The starting design was a 73-residue helical minibinder that lay with its fourth helix against MraZ, a transcriptional regulator from Bacillota. Every structure and binding outcome here was computed from models of the two proteins together, and none was measured.

The target sequence: MSRCLSGEYEHKLDAKGRLIMPLKLRAELGESFMVTKGIDKCLYVYSNEEWESFVEKLNKLPITNRTARTFKRRFLSGAVKCEPDGQGRILLSPKQREYAEIDKDVIIIGNGEKAEIWSKANWEGEENVTDDESMAELADKLDELDFSF

The starting binder: QYHLSPSERRAVARFIKDAEGEDREALKEFLAELMGSPEAAERLVEEVPDDDEEEKMHGIMVIIEAQSAAESQ

Structure prediction before any mutation:
């Protein structure tokens, strides 16, 4: 049964590069789950069920060009199975931390079918770019035009 | 309801521009459905540059996630 991963959680890496996965997310993700590179500078986290579904769609994509093959290779080869330890921590490898630009402060979010692990700095930059901000800018310009008329 | 941001629409359009034949047309129809306008989708695919491999890969991810959302409905 698929559940909606949700919420925003702030944690810090420990000295060994371990990160607490929030209990609410672990309850949905299961005893083990897949972590791979995100499209942005972050990591994506899938339950085993969601991972298998995603890979099935990736394999059925009707596009067989060089970009699709390269994407598939990067996404699958970067995937690592994780099992939280007795304290609910997973180890982020040096390569995973380098890719996601993670030093110490981490934001973990639930995004429906997956969770995402971000450096706090990168997450704050991502929050500044939204459709709502674009719509707010447009609304402001329309108000200016009405005033001028 | 599943909606694409302007940047997601451009990423998908870039990948569509790189696609050929029936795959290209099927993906354009898919984008048109998500945007609510075949004309807007066609115009966007024509406008985006045919470059930026990372953006094309972003487009692939967006397509798969949109397909997953539709199946979950």
């Amino acid at each position: 049964m698929s559940r909606c991963l949700s919420g925003e959680y702030e944690h810090k890496l420990d000295a060994k590069g371990r990160l607490i996965m929030p209990l609410k997310l672990r309850a949905e993700l299961g005893e083990s789950f897949m972590v791979t590179k995100g499209i942005d500078k972050c990591l994506y986290v899938y339950s085993n069920e969601e991972w298998e579904s995603f890979v099935e769609k990736l394999n059925k994509l009707p596009i067989t060009n060089r970009t699709a093959r390269t994407f598939k290779r990067r996404f699958l080869s970067g995937a690592v199975k994780c099992e939280p330890d007795g304290q609910g921590r997973i180890l982020l490898s040096p390569k995973q931390r380098e890719y996601a630009e993670i030093d110490k402060d981490v934001i973990i979010i639930g995004n429906g079918e997956k969770a995402e692990i971000w450096s706090k700095a990168n997450w704050e930059g991502e929050e500044n770019v939204t459709d709502d901000e674009s719509m707010a800018e447009l609304a402001d310009k329309l108000d200016e035009l009405d005033f001028s008329f | 309801q599943y909606h694409l941001s302007p940047s997601e629409r451009r990423a998908v359009a870039r990948f569509i521009k790189d696609a050929e034949g029936e795959d290209r047309e099927a993906l354009k129809e898919f984008l048109a459905e998500l945007m609510g306008s075949p004309e807007a989708a066609e115009r966007l695919v024509e406008e985006v540059p045919d470059d930026d491999e990372e953006e094309k890969m972003h487009g692939i991810m967006v397509i798969i996630e949109a397909q997953s959302a539709a199946e979950s409905q």

Along that helix, the binder's M57, I60, M61 and I64 covered a hydrophobic patch around the target's F54, F71 and F75. Glutamates on the same helix reached polar residues at the rim, while the binder's F15, D18 and D23 met a target loop carrying P62 and N65. Each round made one swap in the baseline, the best design up to that point.

The first round tried S72N near the end of helix 4, where the serine had no lasting contact with the target. The variant came out with no real gain or loss in predicted binding. The asparagine grazed the target's E113 and the binder shifted its position, to no apparent benefit, so the serine stayed.

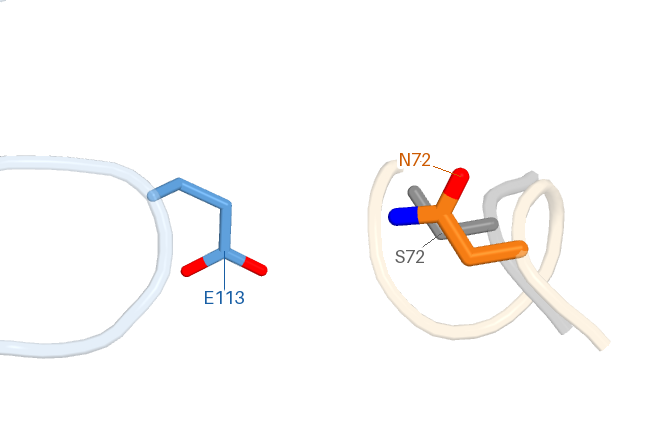
S72N beside the target's E113, with the old side chain in gray, the new one in orange and the target in blue. Each close-up shows one of several predicted models, with close polar atoms joined by dashes; the text goes by what most predictions agree on, which may be fewer bonds.

Next came E53N, replacing a helix 4 glutamate that hydrogen-bonded to the target's T67. With E53N in place, predicted binding fell. The model could not place this variant with confidence. Asparagine can form hydrogen bonds too, but it may have lacked the reach or charge this site needed.

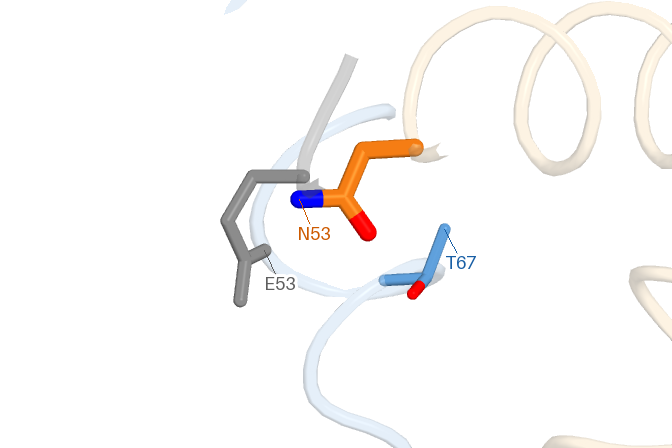
E53N with the target's T67.

M57D changed a helix 4 methionine that rested against the target's T70, F71 and R74. Predicted affinity after the swap was sharply reduced, and no reliable bound arrangement emerged. A short aspartate probably could not fill the methionine's space, and burying its charge would add a further cost.

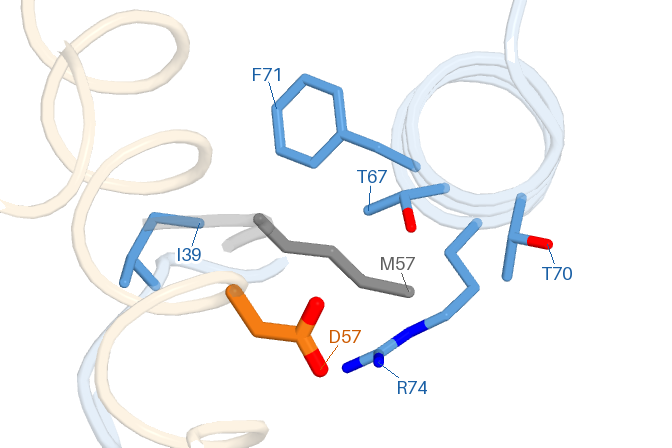
M57D laid onto the earlier design's pose, among the target's I39, T67, T70, F71 and R74.

Farther along the helix, I64M replaced an isoleucine nestled against the target's F54, K57 and L58. The variant was dropped, as it was predicted to bind worse. Its placement was uncertain, but since both residues are hydrophobic, the compact, branched isoleucine may simply have fitted better than a flexible methionine.

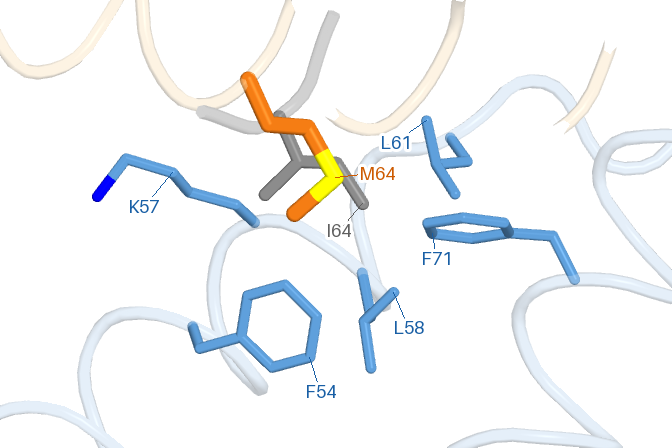
I64M with the target's F54, K57, L58, L61 and F71.

A19L sat in the loop after the binder's first helix, where alanine only brushed the target's N65. With leucine in place, predicted binding rose steeply, and this became the baseline. The larger side chain lay against both P62 and N65 of the target, probably filling space that alanine had left open. Other contacts rearranged as well: the binder's F15 moved from the target's N65 to P62, and its I64 from the target's L58 to F71.

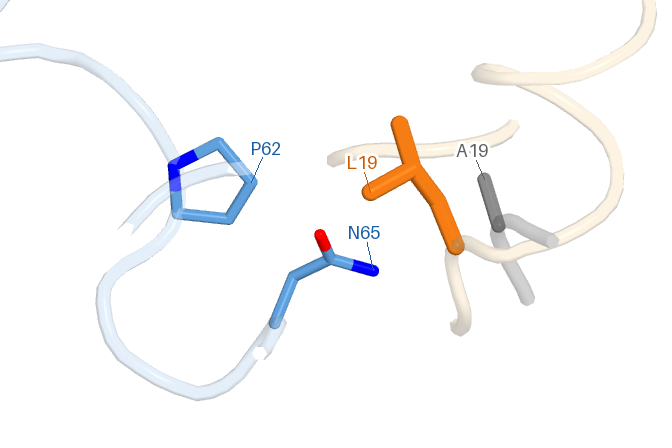
A19L beside the target's P62 and N65.

Back on helix 4, E65A replaced a glutamate that formed a salt bridge with the target's K114. Computed affinity was reduced. The alanine made only glancing contact with the target's E113, and although the binder's M61 picked up the target's I39, that apparently did not make up for the missing charge pair.

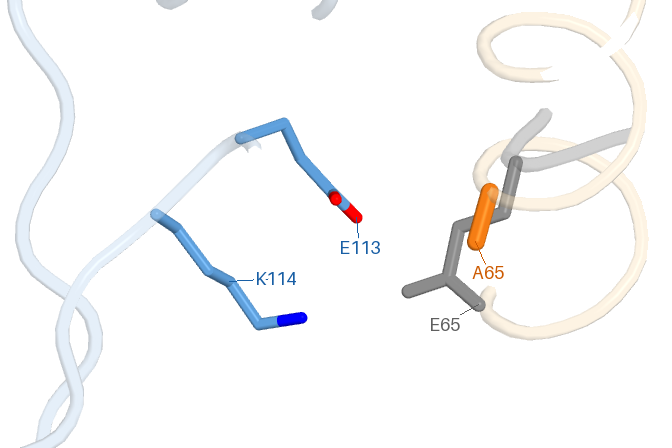
E65A with the target's E113 and K114.

E54D shortened another helix 4 glutamate, this one paired with the target's R74. The variant was set aside for weaker predicted binding. Aspartate carried the same charge but held no consistent contact, which suggests that the salt bridge depended on glutamate's extra carbon of reach.

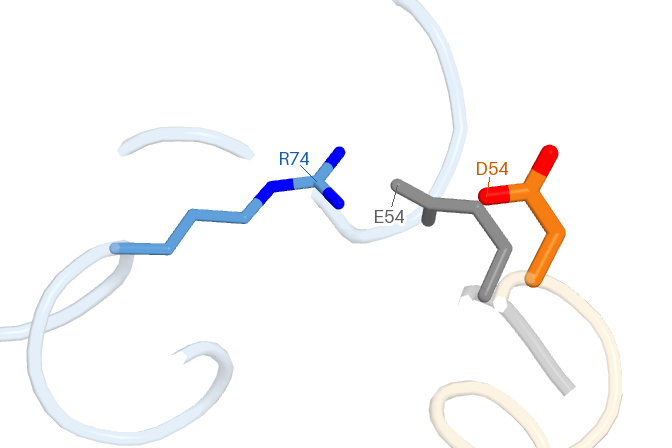
E54D with the target's R74.

M57V returned to the methionine lying against the target's T70, F71 and R74, this time with a hydrophobic replacement. With valine there, modelled binding fell a long way, and the complex could not be predicted confidently. Being nonpolar was evidently not enough. Valine is shorter and branches close to the backbone, so it probably could not span the same surface.

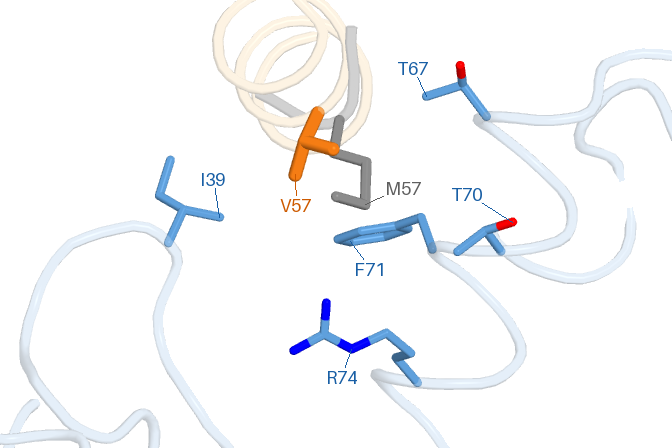
M57V among the target's I39, T67, T70, F71 and R74.

One position along, H58R replaced a histidine that skimmed the target's I39. Predicted affinity improved, and the swap joined A19L in the baseline. The arginine also did no more than skim I39, so the contacts did not explain the gain. A positive charge may have suited the nearby acidic residues of the target, such as D40.

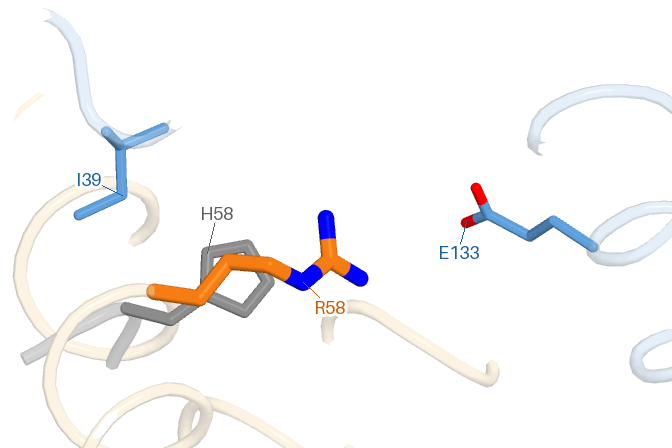
H58R with the target's I39 and E133.

On helix 1, R9A replaced an arginine with no regular partner on the target. The variant was a keeper, predicted to bind better, and became the baseline. The alanine itself only lightly touched the target's L138, but the binder's P6 now settled against the target's D131, E133 and S134. Removing a bulky side chain may have let the start of the helix draw closer.

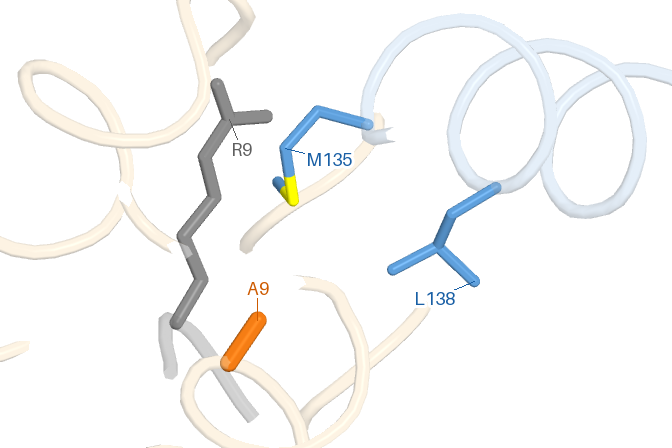
R9A near the target's M135 and L138.

S72A revisited the serine at the end of helix 4, which in this baseline hydrogen-bonded to the target's R3. With alanine in place, predicted binding stayed about level, and the baseline kept its serine. The alanine still leaned on R3, suggesting that the hydrogen bond was worth little more than simple contact.

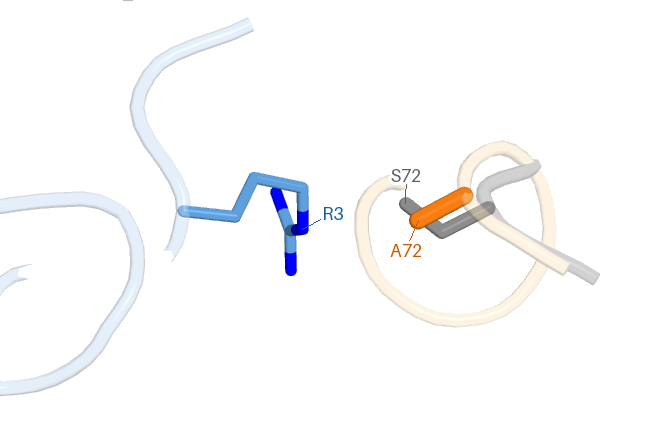
S72A with the target's R3.

S7R changed a helix 1 serine that held the target's D131 through both backbone and side-chain hydrogen bonds. Expected affinity was essentially unchanged, so the swap was not carried forward. The arginine scarcely reached D131, and the binder's P6 lost touch with it too. These bonds may have added little, as often happens where water can stand in for a partner.

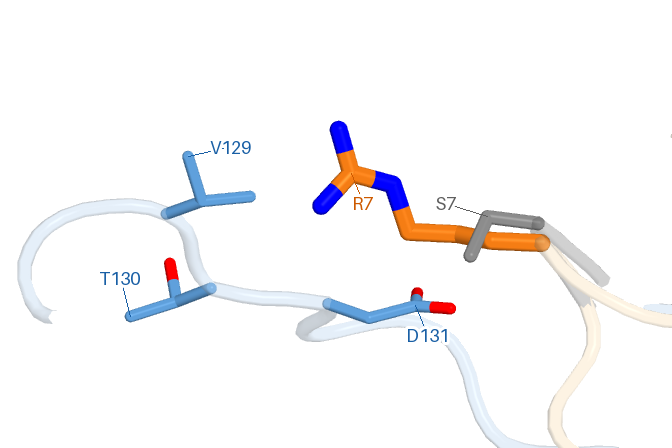
S7R beside the target's V129, T130 and D131.

On helix 3, P38E replaced a proline that made no sustained contact with the target. The variant brought neither gain nor loss in the predictions, and the proline stayed. The glutamate also found no partner. A salt bridge between the binder's R43 and the target's D143 disappeared, hinting that this pair contributed little.

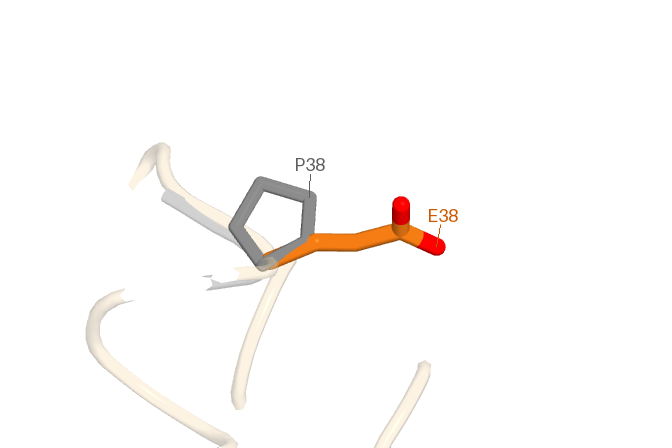
P38E, with no target residue close enough to be drawn.

On the same helix, L44R replaced a leucine tucked against the target's L138 and L142. With arginine in place, predicted binding fell sharply. The new side chain found no stable contact, and the binder's P6 came away from the target's D131, S134 and M135. The leucine probably anchored a second hydrophobic patch, one that also helped hold helix 1 in position and could not accommodate a charge.

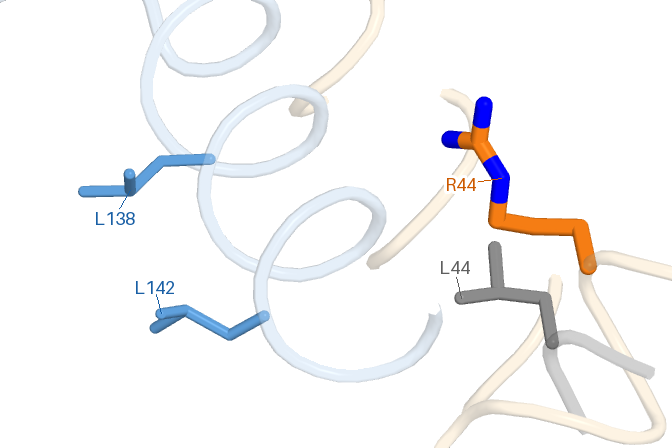
L44R with the target's L138 and L142.

M61E altered a helix 4 methionine surrounded by the target's aromatic Y44, F54, F71 and F75. Modelled affinity was reduced. The glutamate stayed against Y44 and hydrogen-bonded to it, but lost the phenylalanines, while the binder's M57 and I64 also shifted their contacts. The new bond probably could not repay the lost packing and the cost of putting a charge among aromatic rings.

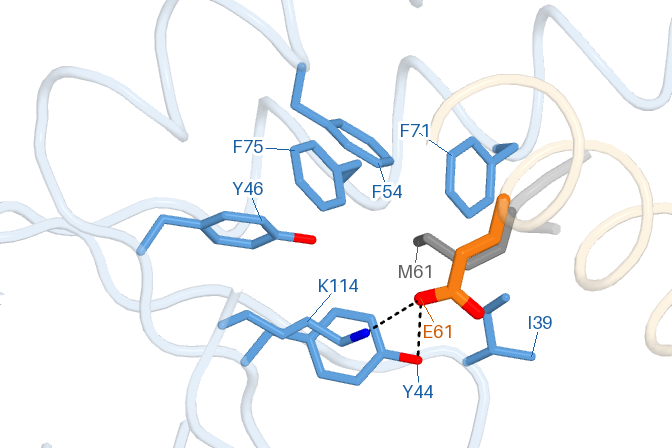
M61E among target residues including Y44, F54, F71 and F75.

F15L trimmed a helix 1 phenylalanine that pressed against the target's P62 and A68. The variant was dropped, with far weaker predicted binding. Leucine merely brushed the target's N65, and the binder's D18 lost its backbone hydrogen bond to that residue. The broad ring seems to have both filled this spot and kept its neighbors aligned with the target loop.

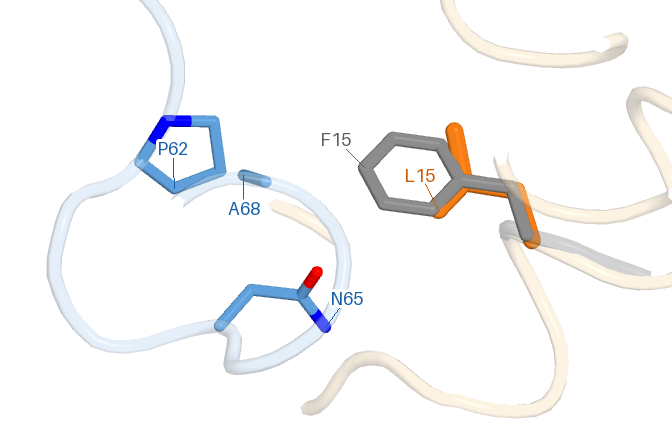
F15L with the target's P62, N65 and A68.

M57A cut the methionine that met the target's T70, F71 and R74 down to a methyl group. With alanine there, computed binding fell heavily, and the model gave no dependable placement. Alanine is uncharged and comfortable in a helix, so the likeliest problem it shared with aspartate and valine was the loss of a long nonpolar side chain.

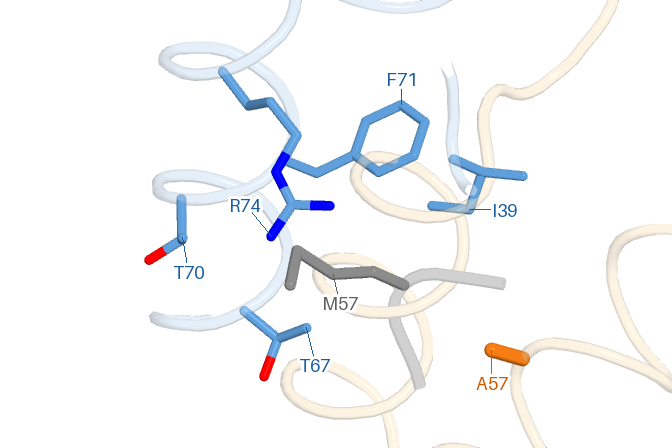
M57A laid onto the earlier design's pose, among the target's I39, T67, T70, F71 and R74.

The best design of the series carried A19L, H58R and R9A, and was predicted to bind far better than the start. Its interface was modelled with confidence, and in it the binder's R58 formed a salt bridge with the target's D40.

The final sequence: QYHLSPSEARAVARFIKDLEGEDREALKEFLAELMGSPEAAERLVEEVPDDDEEEKMRGIMVIIEAQSAAESQ

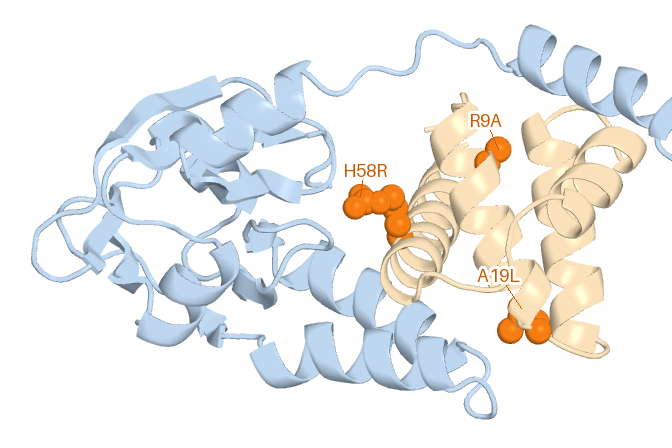
The whole final complex, with the target in pale blue, the binder in pale orange and the side chains changed by R9A, A19L and H58R as orange spheres.

Against MraZ, the predictions favor a binder that covers the patch around the target's F54, F71 and F75 with well-fitted hydrophobic side chains: a long methionine at binder position 57 above all, another at 61, and isoleucine at 64. Two further sites appear to support that core. The target's P62 and N65 loop is best met by an aromatic ring at binder position 15 and leucine at 19. The region around the target's L138 and L142 is best met by leucine at binder position 44 and a small residue at 9.

At the rim, the predictions favor full-length glutamates at binder positions 53, 54 and 65, facing the target's T67, R74 and K114, along with arginine at binder position 58. They were indifferent to the swaps tried at binder positions 7, 38 and 72. They argue against putting charges into either hydrophobic patch, shortening side chains that reach a key partner, and assuming that one hydrophobic residue can stand in for another.